# Side-chain changes in a nanobody directed at a BrnT family toxin

The target was a bacterial BrnT family toxin with this sequence: MYFEWDEKKNKTNIKKHGISFEEACQIFTDPHLLLIPDPCDSEERWNAIGFVETILFVVYTERNDGTLRIISARKANKEEINGYKNNDFRRN

The starting nanobody, numbered sequentially along its chain, was: QLQLVESGGGLVQAGGSMRLSCAASGSSITGVMGWHRQAPGKQRELVAAIALQRTYYDDSVKGRFTISRDNTKNTVYLQMNSLKVEDTAVYYCARGYSVNGEYDYWGQGTQVTVSS

Folding the sequences together gives this model.
Amino acid sequence: MYFEWDEKKNKTNIKKHGISFEEACQIFTDPHLLLIPDPCDSEERWNAIGFVETILFVVYTERNDGTLRIISARKANKEEINGYKNNDFRRN
Amino acid sequence: QLQLVESGGGLVQAGGSMRLSCAASGSSITGVMGWHRQAPGKQRELVAAIALQRTYYDDSVKGRFTISRDNTKNTVYLQMNSLKVEDTAVYYCARGYSVNGEYDYWGQGTQVTVSS
């Protein structure tokens, strides 16, 4: 699995959210990962919610060759954490 | 709005092969996509799923079925080899948020009938 990003955005993201894109990439091995289309954009962007040391919210796009371009990363908020926990398999 | 259309089903003899296609329109297939099937008198069950580069297969089809995705054609495939009579079902393409979570967009289904 290959990742790419704008390094200037990575540095801004670290300053703003305390999370590097290097760290953010690790959620993509989470077997409980949620993949949600971004409701405020076209179907070009997706939101991933997954766990590393805490639950992260990562905005990304997928290139046609399968490379994931990381756009931003932050800690998940309360509603996003609840969504992650509820979709992590409780089939109600 | 996302629409999913399955094709490629039909009648095939046991031991044969068949490839199903799921063409998507209105949205991309880069999320979680799954193939489900429903045999007569049974509940619909997840057969295979793809999320990014990760794949899942039900144990009854592992090694015989292959899910794949072509992002340029916005299409998901299910290659079915070594087909058995027990594989007879309506096959549905669906999109969800996680492999084992609920799926919220469904195609109309395509019939696969495996004869002995």
């Amino acid at each position: 699995m290959y990742f790419e990003w704008d390094e200037k955005k990575n540095k801004t993201n670290i300053k703003k959210h305390g999370i590097s894109f290097e760290e953010a990439c690790q959620i993509f091995t989470d077997p409980h990962l949620l993949l949600i289309p971004d409701p405020c954009d076209s179907e070009e962007r997706w939101n991933a919610i997954g766990f590393v040391e805490t639950i992260l919210f990562v905005v990304y796009t997928e290139r046609n060759d399968g490379t994931l371009r990381i756009i931003s990363a932050r800690k998940a908020n309360k509603e996003e954490i609840n969504g992650y926990k509820n979709n992590d398999f409780r089939r109600n | 709005q996302l629409q999913l259309v399955e094709s490629g089903g039909g009648l095939v003899q046991a031991g044969g092969s068949m490839r199903l296609s799921c063409a998507a329109s209105g949205s991309s297939i880069t999320g979680v996509m799954g193939w489900h099937r429903q045999a007569p008198g049974k509940q619909r069950e997840l057969v295979a799923a793809i999320a990014l580069q990760r794949t899942y297969y039900d144990d009854s089809v592992k090694g015989r079925f292959t899910i794949s995705r072509d992002n340029t054609k916005n299409t998901v495939y299910l290659q079915m080899n070594s087909l058995k009579v027990e594989d007879t079902a309506v096959y549905y393409c669906a999109r969800g948020y996680s492999v084992n979570g609920e799926y919220d967009y469904w195609g109309q289904g395509t019939q696969v009938t495996v004869s002995s």

All structures and binding effects described here were predicted by computer, and none was measured experimentally.

Round 1. R95Y/G101L, a pair of changes in CDR3, gave a far poorer predicted binder than the starting design. Binder Arg95 had lain at the edge of target Pro37 and Trp46, and binder Gly101 had grazed target Asn87 and Phe89. The variant could not be placed reliably on the toxin. Either new side chain may have disturbed the loop, but their effects could not be separated, and the starting design remained the current lead.

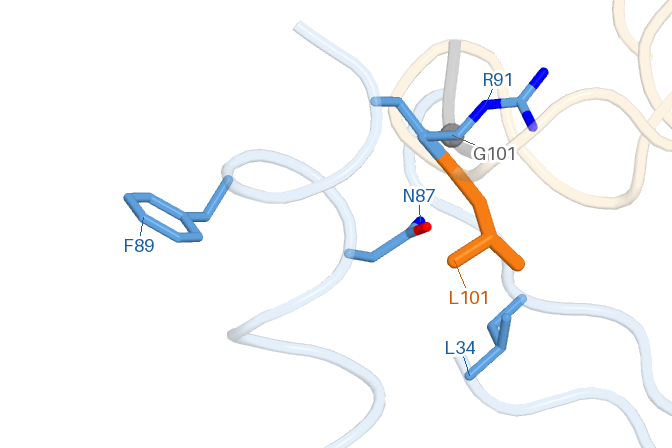
G101L is shown with the old residue in gray, the new one in orange, and target Leu34, Asn87, Phe89 and Arg91 in blue. Only one of the repeated predictions is pictured each time, with dashes for its possible hydrogen bonds; some don't hold up in repeat predictions, and the text doesn't count them.

Round 2. S27D/Y97D put aspartates into CDR1 and CDR3, and the predicted effect was negative. Binder Ser27 had been near target Glu43, while binder Tyr97 had rested against target Ile36 and shared a backbone hydrogen bond with Leu35. No dependable arrangement emerged for the variant. A carboxylate might be unwelcome beside either a glutamate or a nonpolar strand, though neither change was tested alone.

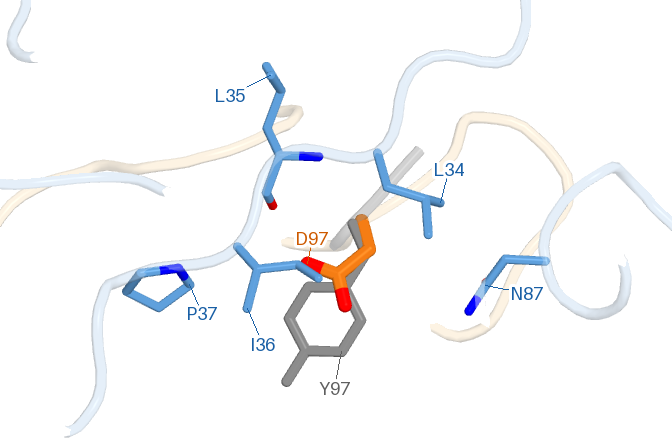
Y97D is shown near target Leu35, Ile36 and Pro37, with the variant laid onto the earlier design's pose.

Round 3. R54I, in CDR2, produced a better predicted binder. Arg54 had hydrogen-bonded to the backbone of target Thr29 and Asp30 and leaned against Thr29. Isoleucine gave up the hydrogen bonds but kept the packing. This suggested that a branched nonpolar side chain suited the site better than a flexible, charged one that is costly to remove from water. The variant became the current lead.

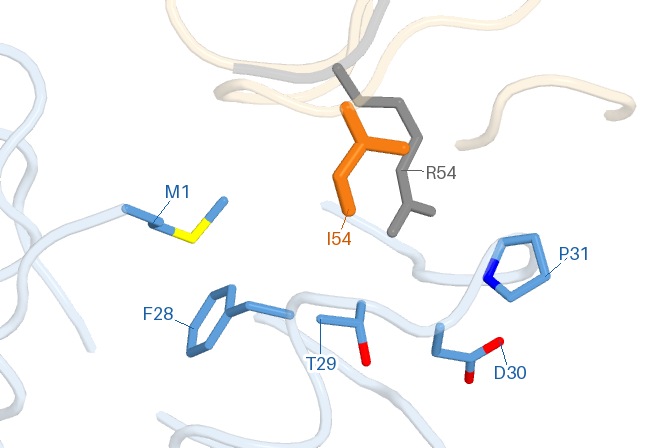
R54I is shown beside target Phe28, Thr29, Asp30 and Pro31.

Round 4. For T30I, in CDR1, the predicted effect was negative. Thr30 had formed a hydrogen bond with target Trp46 and fitted against both Trp46 and Glu62. Isoleucine, which is similarly branched but has no hydroxyl, retained only the packing with the tryptophan. The site seemed to call for polar character as well as nonpolar surface, and threonine stayed.

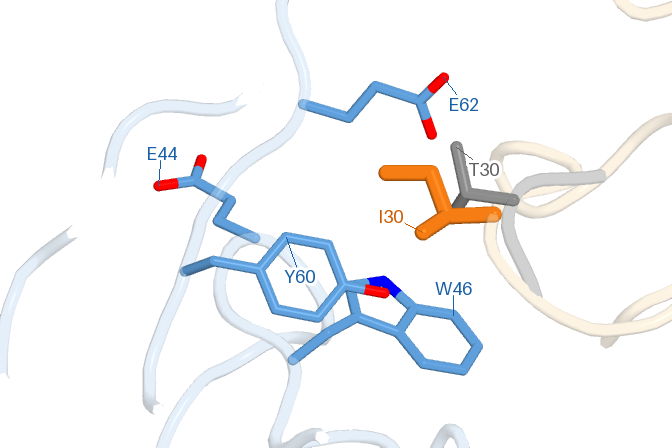
T30I is shown among target Glu44, Trp46, Tyr60 and Glu62.

Round 5. N100Y, in CDR3, left predicted binding about the same. Asn100 had only brushed target Asn87, whereas the tyrosine lay against target His32. Meanwhile binder Ser28 lost its hydrogen bond to target Glu44, and binder Thr30 lost contact with target Glu62. The gain in one loop may have been offset by the losses in the other. The current lead was unchanged.

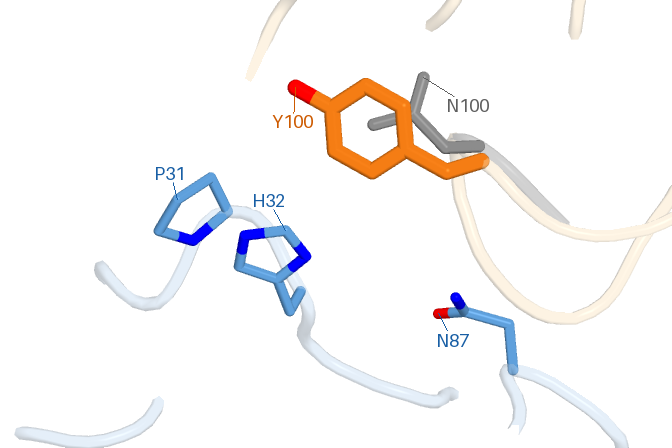
N100Y is shown with target Pro31, His32 and Asn87.

Round 6. With S28R/R95V, the nanobody was a much poorer predicted binder. The changes removed the hydroxyl of binder Ser28, which had hydrogen-bonded to target Glu44, and the long side chain of binder Arg95, which had just reached target Trp46. The modelled complex was too uncertain to show what the replacements did, and the loss could not be assigned to either one. Both were discarded.

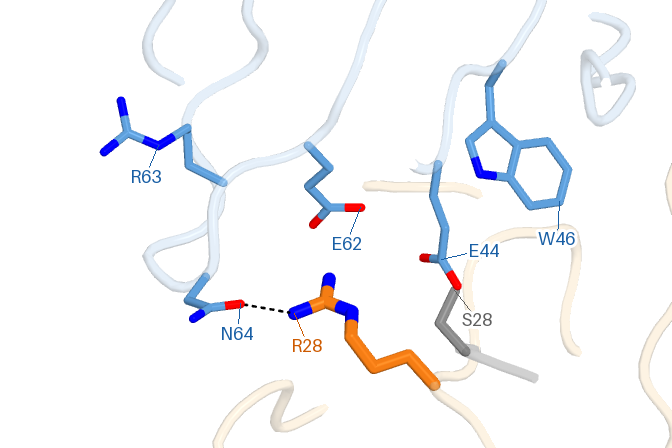
S28R is shown near target Glu44, Trp46, Glu62 and Arg63.

Round 7. S28V had a negative predicted effect. Where serine had made a hydrogen bond to target Glu44, valine only skimmed that residue, and binder Thr30 again lost its packing with target Glu62. A small hydrogen-bond donor appeared to be a better neighbor for the carboxylate than a pair of methyl groups, and Ser28 was retained.

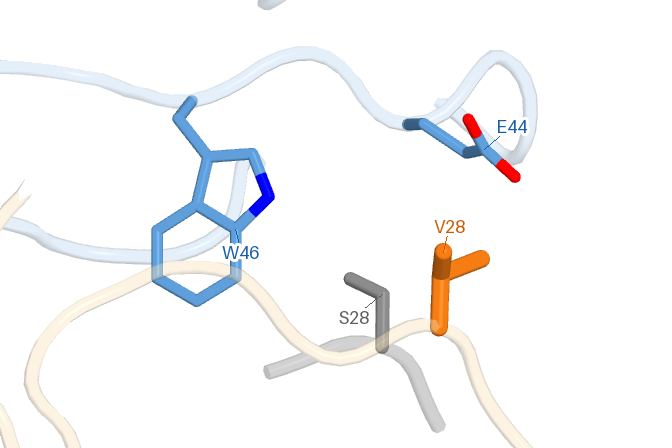
S28V is shown next to target Glu44 and Trp46.

Round 8. T30R made the nanobody a far better predicted binder. Threonine's hydrogen bond to target Trp46 disappeared, but arginine preserved the packing with Trp46 and Glu62. It also formed a salt bridge with target Glu44 and hydrogen bonds to Asn64 and the backbone of Glu62, while binder Asn71 came to rest against target Asn64. Arginine probably suited this mixed surface because its long stem could lie along the aromatic ring while its positive tip reached the acidic and polar groups. T30R joined R54I in the current lead.

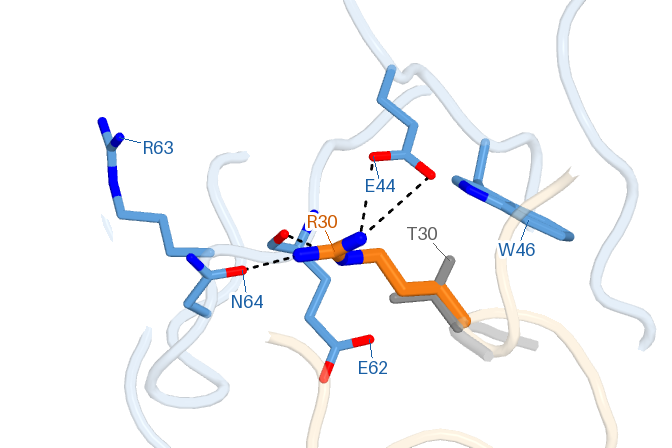
T30R is shown among target Glu44, Trp46, Glu62 and Asn64.

Round 9. R95Y, now on its own, gave a poorer predicted binder. Arginine had made marginal contact with target Pro37 and Trp46, and tyrosine likewise only grazed Trp46. The larger differences lay elsewhere. Binder Arg30 switched its salt bridge from target Glu44 to Glu62, and binder Val32 and Asn71 lost their packing with target Leu35 and Asn64, respectively, although binder Ile54 gained target Phe28 and Leu33. Arg95, which was kept, may therefore have influenced how the whole nanobody sat.

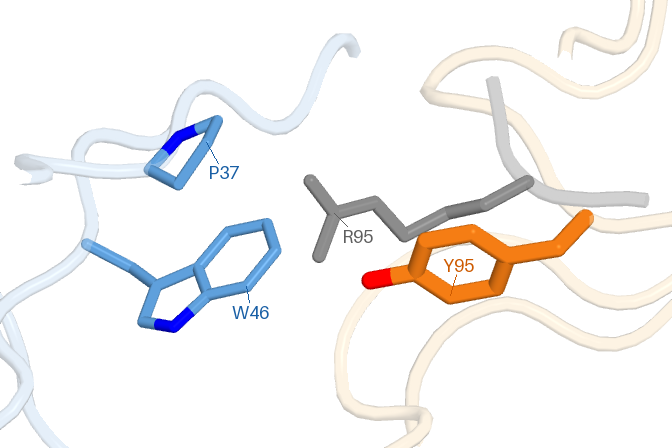
R95Y is shown beside target Pro37 and Trp46.

Round 10. For R95M/Y97K, the predicted effect was strongly negative. Binder Met95 found no lasting partner. Binder Lys97 kept the backbone hydrogen bond to target Leu35 but lacked tyrosine's packing with Ile36. Although binder Ser98 gained a hydrogen bond to target Asn87, binder Arg30 lost its salt bridge to target Glu44 and its bond to the Glu62 backbone. Changes in CDR3 again seemed to unsettle CDR1, but their shares were unknown, and neither was kept.

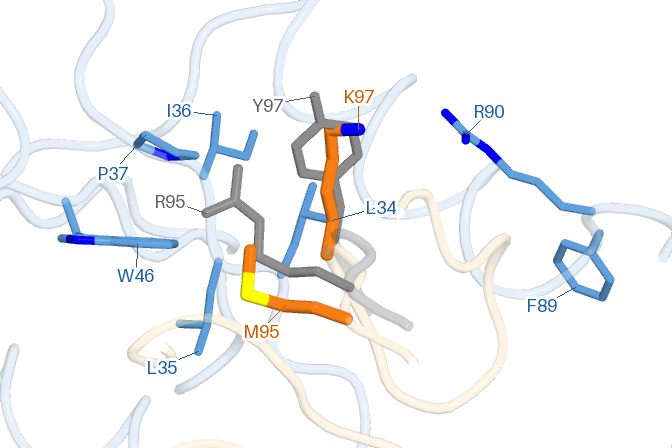
R95M/Y97K is shown with target Leu35, Ile36, Pro37 and Trp46.

Round 11. G31N/S98R yielded a poorer predicted binder. Binder Asn31 pressed against target Trp46, which glycine had scarcely reached. Binder Arg98 exchanged serine's hydrogen bond to the backbone of target Asn87 for bonds to the backbones of His32 and Tyr84, and lay against Leu34 and Tyr84. However, binder Asn71 and Tyr97 lost their packing with target Asn64 and Ile36, respectively. The larger residues may have made their contacts at the expense of the surrounding fit, and the pair was dropped.

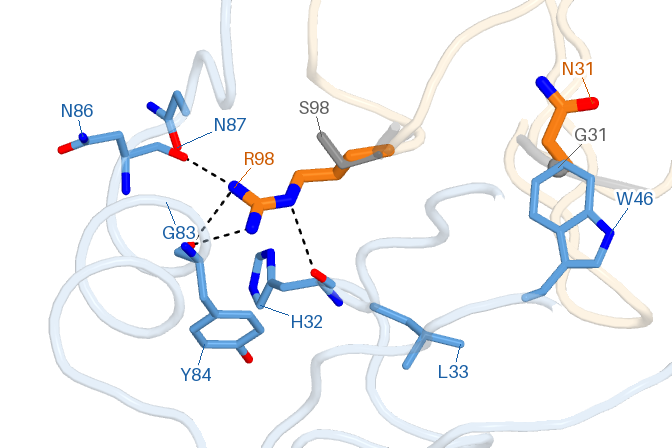
G31N/S98R is shown with target His32, Trp46, Tyr84 and Asn87.

Round 12. N100Y was tried again, now alongside Arg30, and its predicted effect was positive. Asn100 had no stable partner in the current lead, whereas the tyrosine ring settled against target His32. The same contact had formed in round 5, but this time no CDR1 contacts were lost, which may explain the difference. The value of a change can thus depend on the sequence around it. The current lead became T30R/R54I/N100Y.

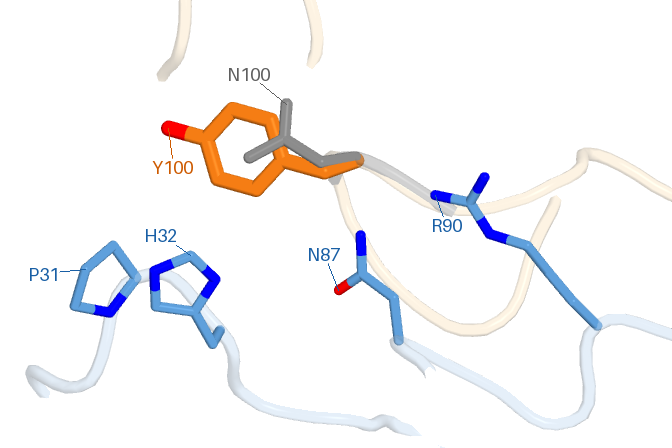
N100Y is shown near target Pro31, His32, Asn87 and Arg90.

Round 13. I54V shortened a CDR2 side chain by one carbon and gave a poorer predicted binder. Isoleucine had fitted against target Thr29 and Pro31, while valine made only glancing contact with target Met1 and Phe28. Other contacts rearranged: binder Tyr56 reached target Pro31, and binder Arg30 replaced binder Arg69 as the salt-bridge partner of target Glu62 while losing its bond to that residue's backbone. Valine was probably too short to fill the site, and Ile54 stayed.

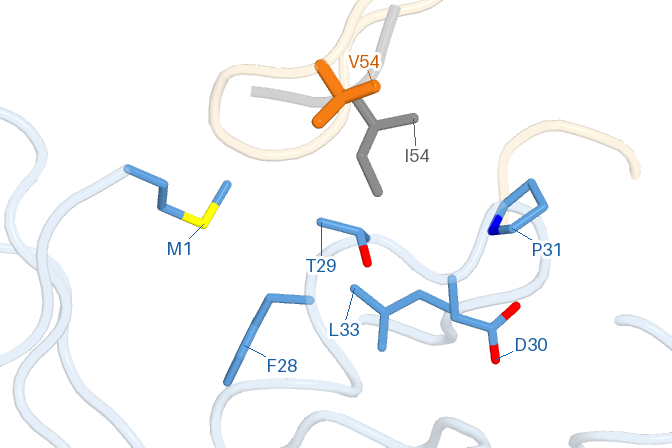
I54V is shown among target Met1, Phe28, Thr29 and Pro31.

Round 14. Y97G/D104E, both in CDR3, had a positive predicted effect. Binder Gly97 gave up tyrosine's backbone hydrogen bond to target Leu35 and its packing with Ile36 and Phe89, and neither residue at binder position 104 made steady contact. The nanobody shifted on the toxin, and binder Tyr100 left target His32. Binder Val32 now met target Phe89, while Leu46 of the binder framework lay against target Arg90 and formed a backbone hydrogen bond with Asn92. Removing a bulky ring may have permitted this new seating, but neither change was isolated. Both entered the current lead.

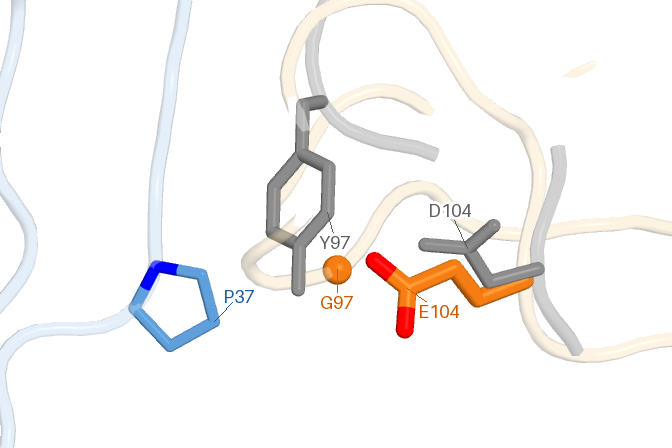
Y97G/D104E is shown with target Pro37, the old binder being laid onto the new pose.

Round 15. R30N resulted in a far poorer predicted binder. Asparagine still lay against target Trp46 and Glu62, but it made neither the salt bridge to Glu44 nor the hydrogen bonds to Asn64 and the Glu62 backbone. Binder Leu46, Leu52 and Asn71 also lost contacts. Together with the results for threonine and isoleucine, this implied that the position needed arginine's reach and charge in addition to packing. Arg30 was retained.

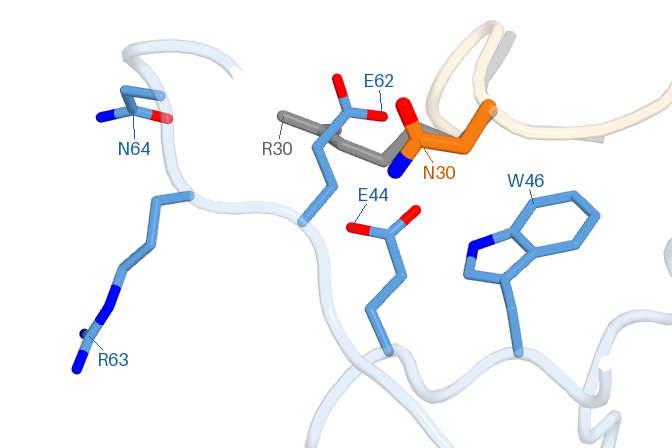
R30N is shown among target Glu44, Trp46, Glu62 and Asn64.

Round 16. The predicted effect of G31L, in CDR1, was strongly negative. Gly31 had sat just within reach of target Leu35 and Trp46, and the leucine variant had no well-defined position on the toxin. A large side chain may have crowded this spot, or the loop may have needed a backbone shape that glycine adopts more easily. The current lead stood.

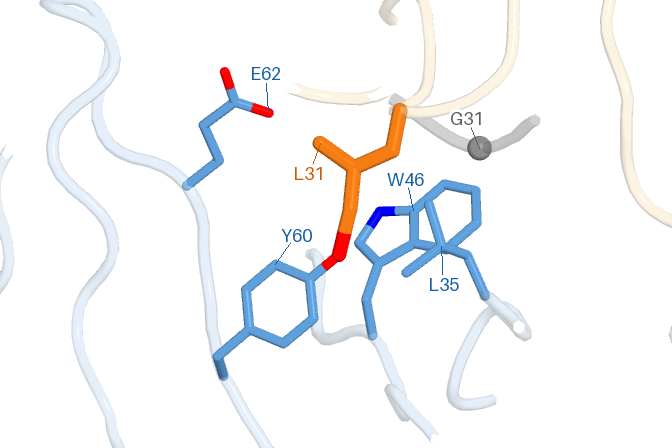
G31L is shown near target Leu35, Trp46, Tyr60 and Glu62.

Round 17. R95V, this time alone, gave a much poorer predicted binder. In the current lead, Arg95 lay against target Trp46, as arginine often does with aromatic rings. No reliable complex was obtained with valine. The short side chain may have failed to reach the ring or to support CDR3, and the result for tyrosine in round 9 suggested that bulk alone was not enough. Arginine stayed.

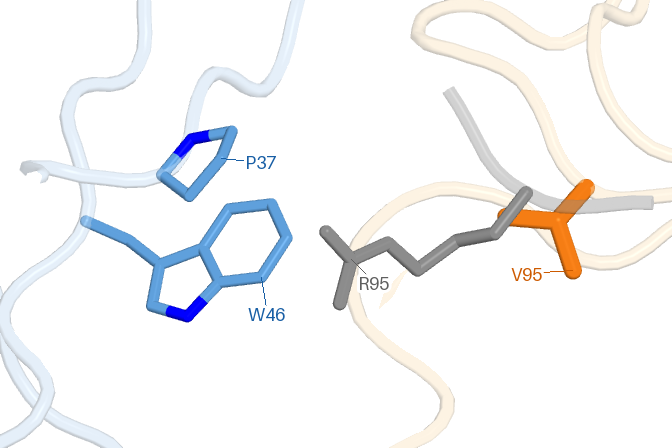
R95V is shown beside target Pro37 and Trp46.

Round 18. G31V had a large negative predicted effect. Glycine had lightly touched target Leu35 and Trp46, but the variant's placement was too doubtful for new contacts to be read. Since valine fared badly despite being smaller than leucine, the position seemed to tolerate little bulk or backbone restriction. The paired asparagine change in round 11 was consistent with that reading, and Gly31 remained.

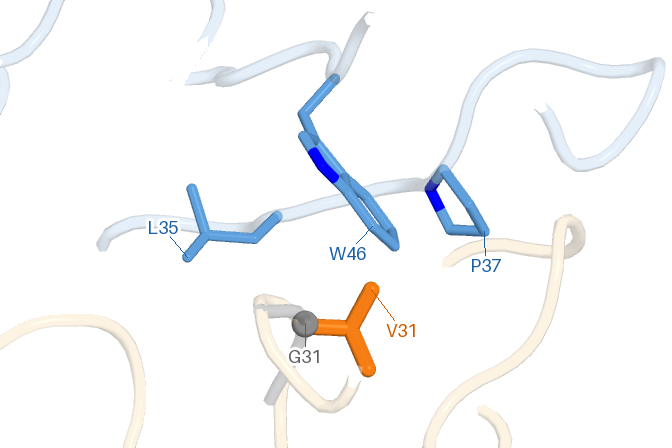
G31V is shown with target Leu35, Pro37 and Trp46.

Round 19. S98G/Y100F removed two hydroxyl groups from CDR3, and the variant was a far poorer predicted binder. Binder position 98 made only faint contact before and after. Binder Tyr100 had nestled among target Leu34, Ile36, Ile49 and Gly83, whereas phenylalanine lay against Asn82, Gly83 and Asn86. Binder Leu46, Ala51 and Leu52 lost contacts too. The ring's departure from the nonpolar patch probably mattered, though either its missing hydroxyl or a looser loop could have caused the move. The pair was discarded.

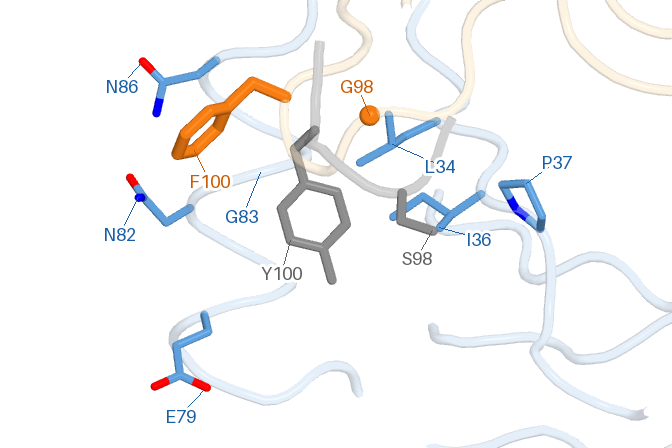
S98G/Y100F is shown with target Leu34, Ile36, Asn82, Gly83 and Asn86.

The best design of the series was T30R/R54I/Y97G/N100Y/D104E, from round 14, a far better predicted binder than the starting nanobody. Its sequence was: QLQLVESGGGLVQAGGSMRLSCAASGSSIRGVMGWHRQAPGKQRELVAAIALQITYYDDSVKGRFTISRDNTKNTVYLQMNSLKVEDTAVYYCARGGSVYGEYEYWGQGTQVTVSS

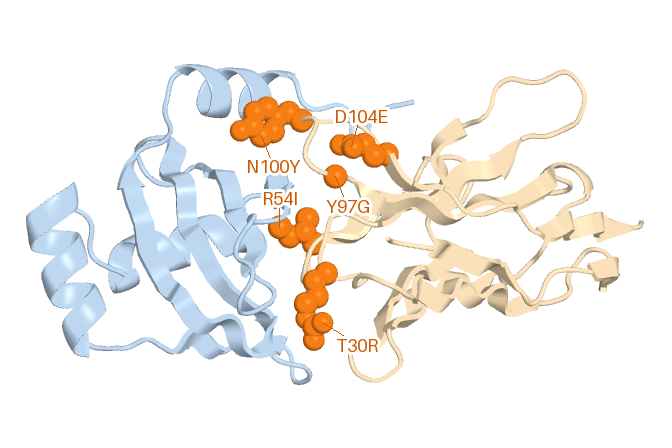
The whole final complex is shown with the target in pale blue, the binder in pale orange, and the side chains that differ from the start as orange spheres.

Against this target, the predictions favored polar reach around its Glu44, Trp46, Glu62 and Asn64. Arginine at binder position 30 gave the clearest gain, supported by a small hydrogen-bond donor at 28, glycine at 31 and arginine at 95. Binder Arg69 and Asn71 also engaged target Glu62, although neither was varied.

Elsewhere the predictions favored nonpolar packing: isoleucine at binder position 54 against target Thr29, Pro31 and Leu33, and tyrosine at binder position 100 against target Leu34, Ile36 and Ile49. That tyrosine site was reached with binder Gly97 and Glu104, which were favored as a pair. Binder Val32, Ala51 and Leu52, also never varied, covered target Leu35. The changes to avoid, on these predictions, were replacing binder Arg30 or Arg95, adding a side chain at 31, putting valine at 28 or 54, and removing the hydroxyls at 98 and 100 together.